The surface this nanobody covers on a CBS domain-containing protein from Bacillota has two parts: an N-terminal stretch of loop and short helix, and a helix near the C-terminus. Both mix aromatic side chains with polar and acidic ones.

Target sequence: MNISFFLTPKKDVVCGLVTSTMRQIIEKMEYHRYTAIPLLDEEGKYVGTITEGDLLWKLKADNCYDSKKLENISLRDVPRHITNVPVSIEANIEDLILASTTQNFVPVVDDQGIFIGIIKRSDIITYCYQLIEGQGLMGKKTSLRAGA

Starting nanobody: QVQLVESGGGLVQAGGSLRLSCAASGRTSRIKAMGWFRQAQGKEREFVATISLSGDSTYYTNSVKGRFTISRDDATNTVYLQMNSLKPEDTAIYYCAASLFTNLYMLRSPEGAAYWGQGTQVTVSS

Co-folded model of the target and the binder:
Amino acid sequence: MNISFFLTPKKDVVCGLVTSTMRQIIEKMEYHRYTAIPLLDEEGKYVGTITEGDLLWKLKADNCYDSKKLENISLRDVPRHITNVPVSIEANIEDLILASTTQNFVPVVDDQGIFIGIIKRSDIITYCYQLIEGQGLMGKKTSLRAGA
Amino acid sequence: QVQLVESGGGLVQAGGSLRLSCAASGRTSRIKAMGWFRQAQGKEREFVATISLSGDSTYYTNSVKGRFTISRDDATNTVYLQMNSLKPEDTAIYYCAASLFTNLYMLRSPEGAAYWGQGTQVTVSS
Repeated sequence: MNISFFLTPKKDVVCGLVTSTMRQIIEKMEYHRYTAIPLLDEEGKYVGTITEGDLLWKLKADNCYDSKKLENISLRDVPRHITNVPVSIEANIEDLILASTTQNFVPVVDDQGIFIGIIKRSDIITYCYQLIEGQGLMGKKTSLRAGA
Repeated sequence: QVQLVESGGGLVQAGGSLRLSCAASGRTSRIKAMGWFRQAQGKEREFVATISLSGDSTYYTNSVKGRFTISRDDATNTVYLQMNSLKPEDTAIYYCAASLFTNLYMLRSPEGAAYWGQGTQVTVSS
């Protein structure tokens, strides 16, 4: 199975840029209800994950919740605690399954580190569930799905 | 546990319109996307259109963009395919498909479908 099957492409992924401000990212993440998003540099390379926790601890460290001051803080200056480990677009399904055990999404990059998109843990779990059910490994016999 | 029932197929002249319906019944709470595939005689089943059941996202194969519109009725778990400006090349059996994957792009491949309908014939005469 080619992992591109699971890909949510970059154009449909909410990302942060290292040059984005904290205000911009807080508003974007709040609007989309995201707790973590990929962070990209100016060349489009994946550089890490920015989380609500990262933003919260920056606010606490600066003792500042002023919207005007947050417009002057770039994401480049926000310490990050956890970084989701990317896979290559050429990775196999086993690499993807293993990465998804510790990450709610898996960033996908090319051989130059350019961000291509993400793969959601939920879709990997759904795929594994379908494989298990199709092989009868759920401990209860079920009919195969009727096909066309 | 999920049944998909298509309707609305038939014979129509080139330039005409048809509206296909697909009603999902049974244990539908896990379905995340629905869509349409088609299979012309002697060809592989190909993606036509897909719609998210949880958001506003739709995708179309290039040959139908601007002519076909996919839509949904959340209350009845029904999706529709409005087909306008029909061409003889659109002649095929149209299959409804449903996906459990949250990634809408996955239902652009037959492997992304958990459930299939029986199909409805669309024939476009010149």

Every binding outcome here is inferred from predicted structures, and nothing is measured. Numbering runs sequentially along each chain and follows no antibody scheme.

At the start, CDR3 supplies most of the interface, bridging the target's Phe5 to Asp12 stretch and its helix around Asp123. From CDR1, Arg30 rests against target Tyr129, and from CDR2, Tyr59 hydrogen-bonds to target Asp12.

Changing phenylalanine 101 to valine and threonine 102 to glutamate within CDR3 is predicted to favor binding. Val101 keeps the ring's contacts with target Asp123, Thr126 and Tyr127 but no longer reaches Gln130. Glu102 gives up the threonine's hydrogen bonds to target Ser122 and Asp123. The binder shifts, and its Ser99 and the backbone of Leu100 now bond to target Gln130, while Asn103 bonds to target Asp123 through its side chain instead of its backbone. This reseating may explain the gain, though neither substitution can be credited alone. The pair is carried forward as the current lead.

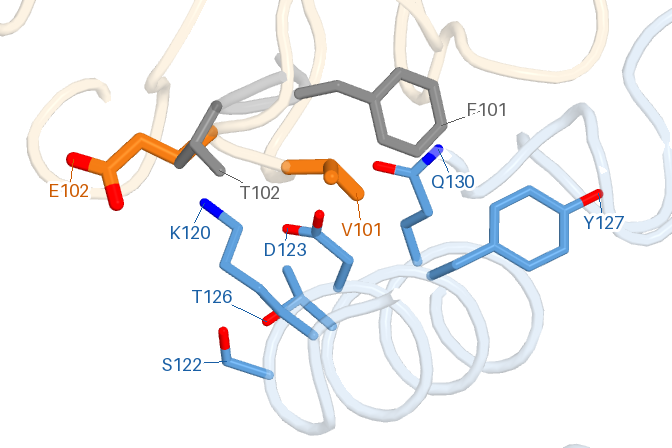
Phenylalanine 101 to valine and threonine 102 to glutamate, with old side chains gray, new ones orange and target residues, including Asp123, Thr126 and Tyr127, blue. These views use one predicted model apiece and draw its polar contacts as dashes; the description keeps to bonds found in a majority of the models.

The variant with asparagine 103 to serine and serine 109 to asparagine, both in CDR3, is predicted to have lower affinity. Ser103 still bonds to the target backbone but loses the links to target Thr8 and Asp123, and binder Tyr105 leaves target Asp12. Position 109 stays against target Phe5. Serine is probably too short to bridge both parts of the surface, though this step does not isolate it. Neither substitution is kept.

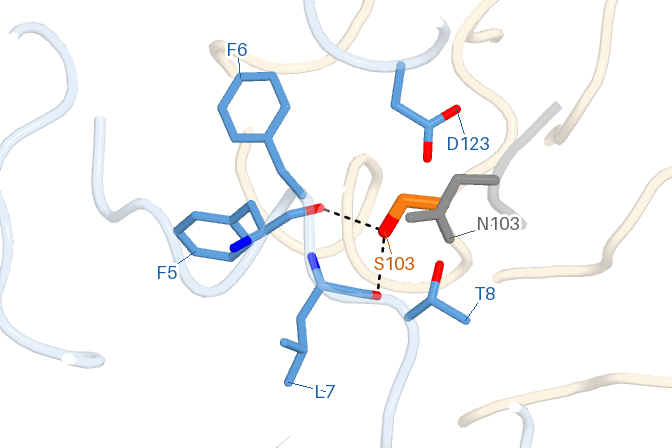
Asparagine 103 to serine, beside target Phe5, Phe6, Leu7, Thr8 and Asp123.

When tyrosine 105 to aspartate is introduced into the current lead's CDR3, predicted binding is greatly weakened. The tyrosine lies against target Pro9 and Asp12 and hydrogen-bonds to the latter, whereas the variant cannot be placed reliably. Losing the ring and setting one carboxylate near another are both plausible causes.

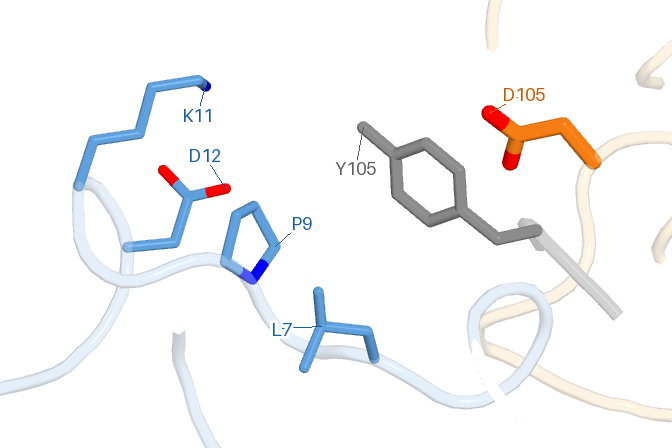
Tyrosine 105 to aspartate, near target Pro9, Lys11 and Asp12.

Changing methionine 106 to glycine in CDR3 strongly disfavors binding in the model. Methionine nestles among target Phe5, Phe6, Asp123 and Tyr127, and no dependable complex emerges without it. Glycine presumably leaves this largely aromatic patch unfilled and loosens the loop, so Met106 stays.

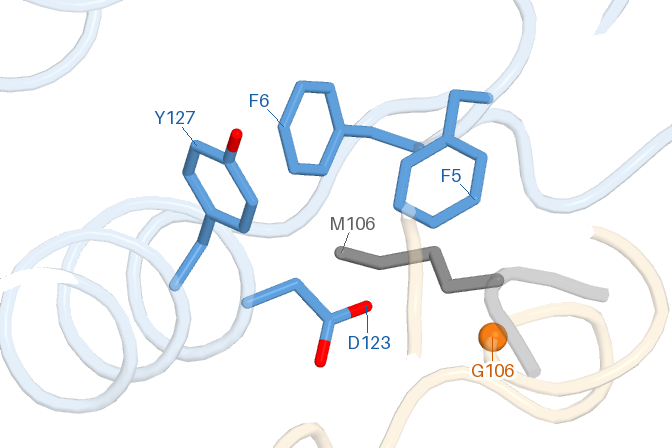
Methionine 106 to glycine, among target Phe5, Phe6, Asp123 and Tyr127.

The serine 99 to glutamate variant is computed to be sharply affinity-lowering. Ser99, early in CDR3, hydrogen-bonds to target Gln130. With glutamate the binder's position becomes uncertain, perhaps because a longer, charged side chain does not fit where the small hydroxyl does. The current lead is unchanged.

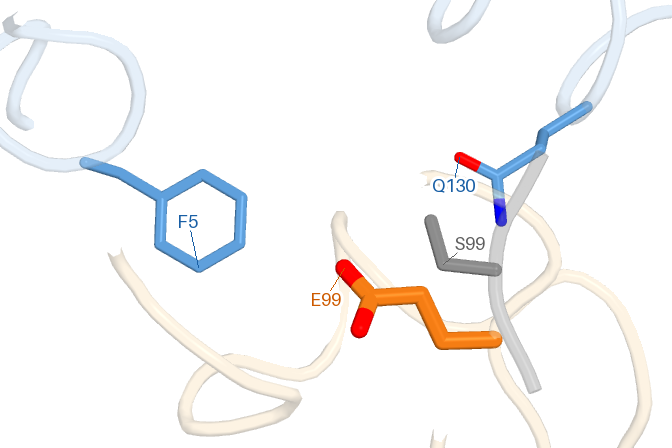
Serine 99 to glutamate, with target Phe5 and Gln130.

When tyrosine 105 to valine enters the current lead, modelled binding is weakened. Valine only grazes target Ser4, Phe5, Leu7 and Pro9, and the bond to Asp12 disappears. Binder Asn103 also loses its bond to target Thr8, and binder Glu111 leaves target Phe5. The cost is smaller than with aspartate, but hydrophobicity alone seems unable to replace tyrosine's reach and hydroxyl.

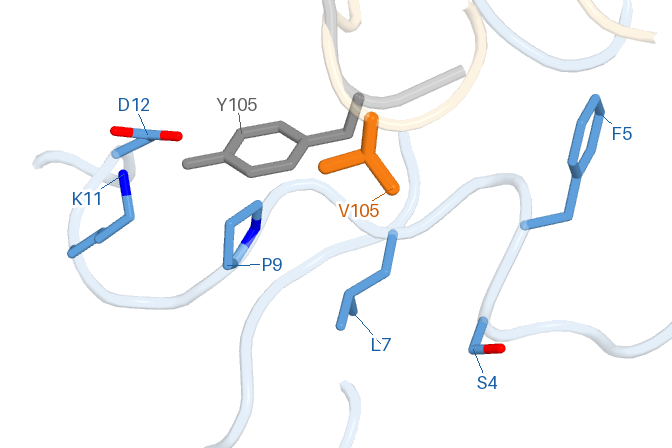
Tyrosine 105 to valine, near target Phe5, Leu7, Pro9 and Asp12.

Together, leucine 100 to asparagine and alanine 113 to glutamine in CDR3 have a roughly neutral influence on predicted binding. Asn100 retains the packing against target Tyr129 and Gln130, along with the backbone bond to Gln130, while position 113 remains at the fringe. Binder Val101 loses contact with target Asp123 and Tyr127. The backbone at 100 may matter more than its side chain, but the pair offers no advantage and is set aside.

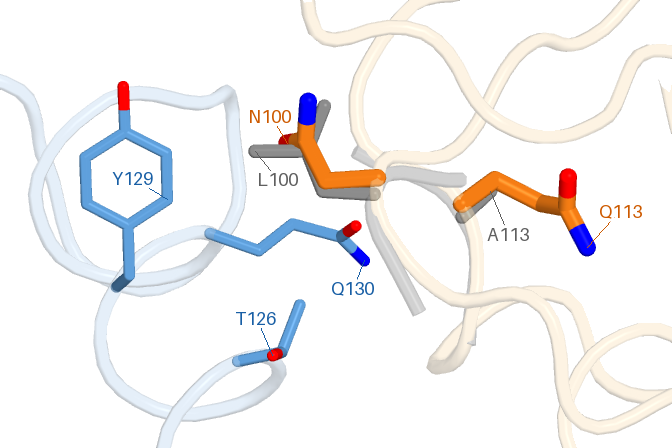
Leucine 100 to asparagine and alanine 113 to glutamine, with target Thr126, Tyr129 and Gln130.

The valine 101 to lysine variant is predicted to lose much of its affinity. Valine sits against target Asp123, Thr126 and Tyr127, while lysine yields no trustworthy arrangement. Despite the nearby aspartate, the site probably lacks room for a long, charged side chain. Val101 stays.

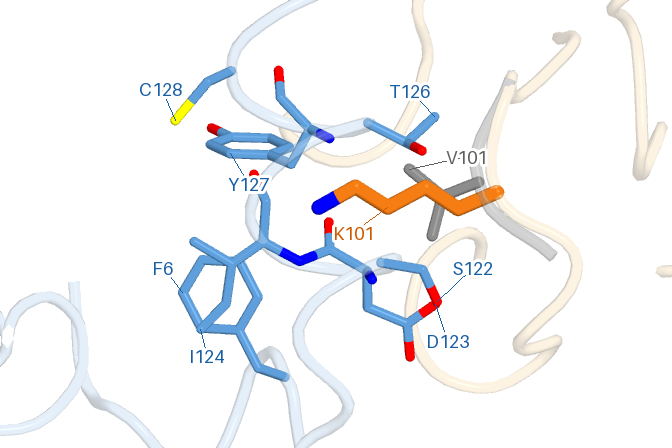
Valine 101 to lysine, laid onto the earlier design's pose beside target Asp123, Thr126 and Tyr127.

With serine 109 to proline in the current lead, computed binding is severely weakened. Serine contacts target Phe5, and the proline variant has no well-defined placement. So modest a contact hardly explains the loss, which may instead come from proline restricting the CDR3 backbone.

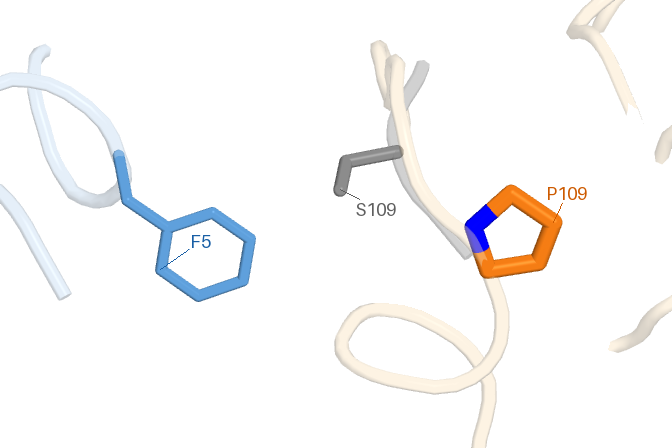
Serine 109 to proline, overlaid on the earlier design's pose near target Phe5.

Changing leucine 100 to proline is expected to disfavor binding strongly. Leucine lies against target Tyr129 and Gln130 and bonds to Gln130 through its backbone, but proline gives no reliable complex. Since asparagine is tolerated here in an earlier pair, the likelier problem is proline's rigid ring and missing amide hydrogen. Leu100 stays.

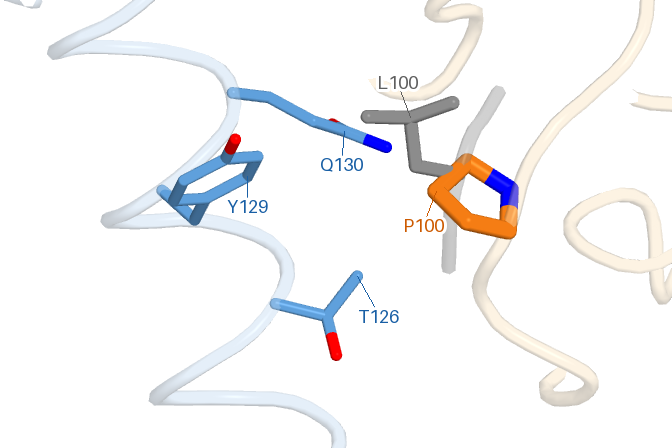
Leucine 100 to proline, beside target Thr126, Tyr129 and Gln130.

The variant combining leucine 100 to tyrosine with asparagine 103 to serine is modelled as strongly affinity-lowering. Tyr100 keeps leucine's contacts and adds a hydrogen bond to target Glu133. Ser103, however, trades asparagine's network for a bond to the backbone of target Phe5. The binder shifts, separating its Tyr105 from target Asp12 and its Met106 from target Asp123. Both Ser103 variants share these losses, which casts suspicion on the serine without clearing the tyrosine. The pair is dropped.

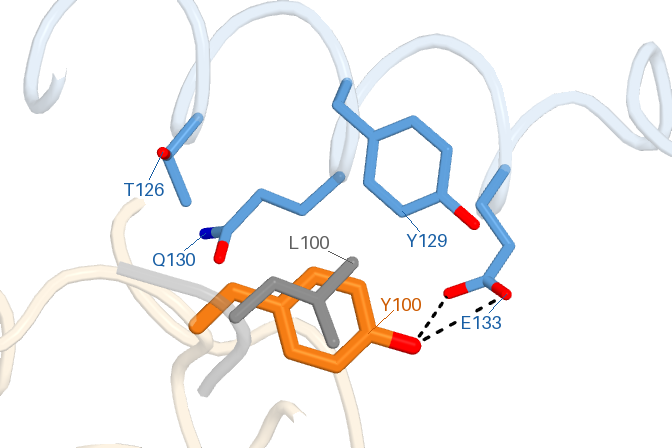
Leucine 100 to tyrosine, with target Tyr129, Gln130 and Glu133.

When glutamate 111 to arginine is introduced into CDR3, predicted binding is improved. Both side chains lean on target Phe5, so the contacts do not explain the gain. A positive charge may simply suit a surface bearing several acidic residues. Arg111 joins the current lead.

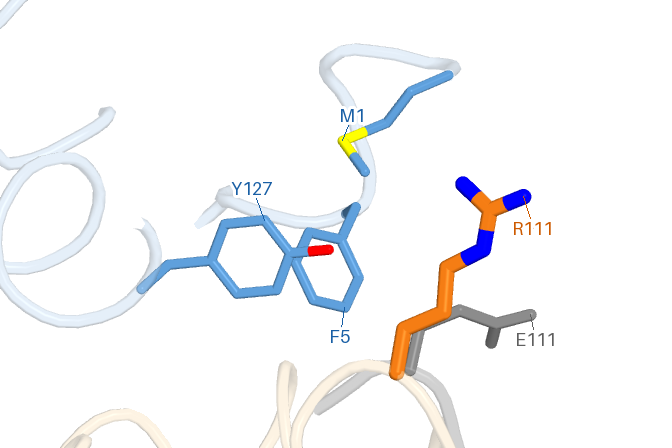
Glutamate 111 to arginine, near target Met1, Phe5 and Tyr127.

Changing arginine 30 to alanine in CDR1 disfavors modelled binding. Arginine packs against and hydrogen-bonds to target Tyr129 and forms a salt bridge with target Glu133, whereas alanine makes no lasting contact. Length and positive charge appear useful at this end of the helix, and Arg30 stays.

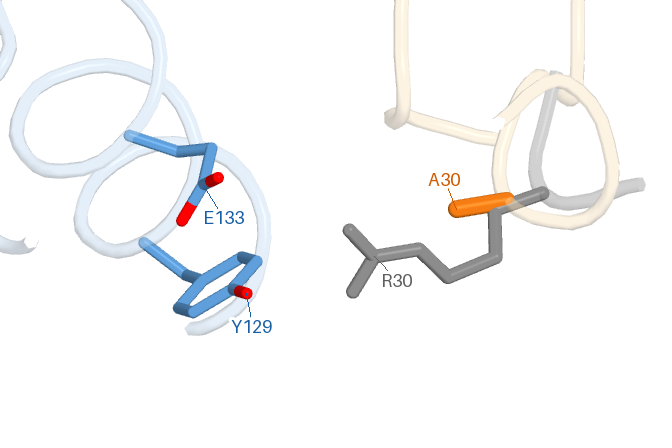
Arginine 30 to alanine, facing target Tyr129 and Glu133.

Methionine 106 to glycine, now in the lead that carries Arg111, is again predicted to lower affinity greatly. The side chain that meets target Phe5, Phe6, Asp123 and Tyr127 is gone, and the binder finds no convincing position. Arg111 evidently does not compensate, and methionine is retained.

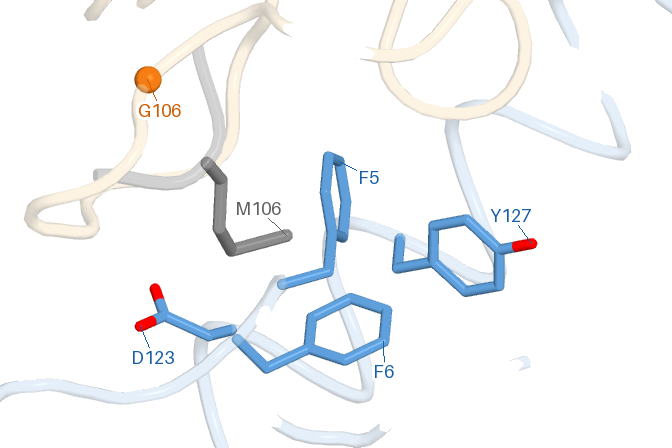
Methionine 106 to glycine, with target Phe5, Phe6, Asp123 and Tyr127.

When serine 109 to tyrosine is introduced into the current lead, computed binding is improved. Position 109 still contacts target Phe5, and the backbone of binder Arg111 gains a hydrogen bond to target Tyr127. An aromatic ring plausibly covers Phe5 better than serine does, without proline's backbone restriction. The substitution is kept.

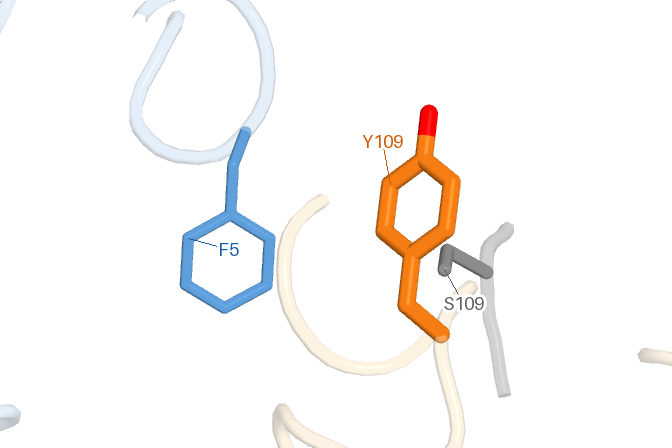
Serine 109 to tyrosine, beside target Phe5.

The best design overall carries phenylalanine 101 to valine, threonine 102 to glutamate, serine 109 to tyrosine and glutamate 111 to arginine. It is predicted to bind far better than the start, with a confidently modelled interface.

Final nanobody: QVQLVESGGGLVQAGGSLRLSCAASGRTSRIKAMGWFRQAQGKEREFVATISLSGDSTYYTNSVKGRFTISRDDATNTVYLQMNSLKPEDTAIYYCAASLVENLYMLRYPRGAAYWGQGTQVTVSS

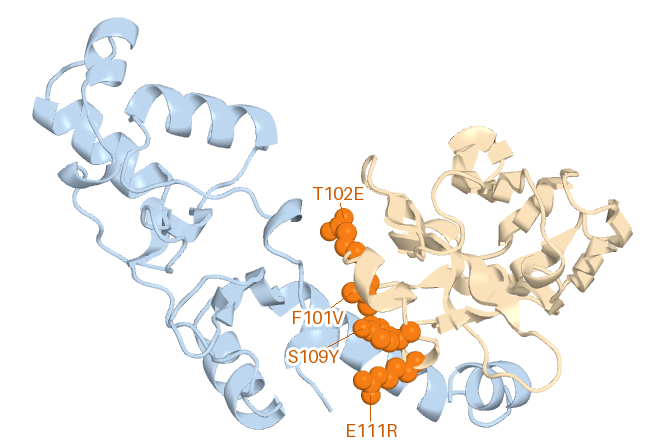
The whole final complex, with the target pale blue, the binder pale orange and side chains that differ from the start as orange spheres.

The predictions favor a CDR3 that ties the target's N-terminal stretch to its C-terminal helix. At its center, Asn103 supplies an amide linking target Thr8, Asp123 and the backbone of Phe6 and Leu7. Binder Met106 offers a long hydrophobic side chain to target Phe5, Phe6 and Tyr127, and binder Tyr105 lays a ring on target Pro9 while bonding to Lys11 and Asp12.

Along the helix, the favored binder residues are a small polar Ser99, a compact nonpolar Val101, a residue at 100 whose backbone can bond to target Gln130, and Arg30 opposite target Glu133. Beside target Phe5, the models prefer tyrosine at 109 and arginine at 111. They disfavor proline at 100 or 109, glutamate at 99, lysine at 101, and shorter side chains at 30, 105, 106 and probably 103.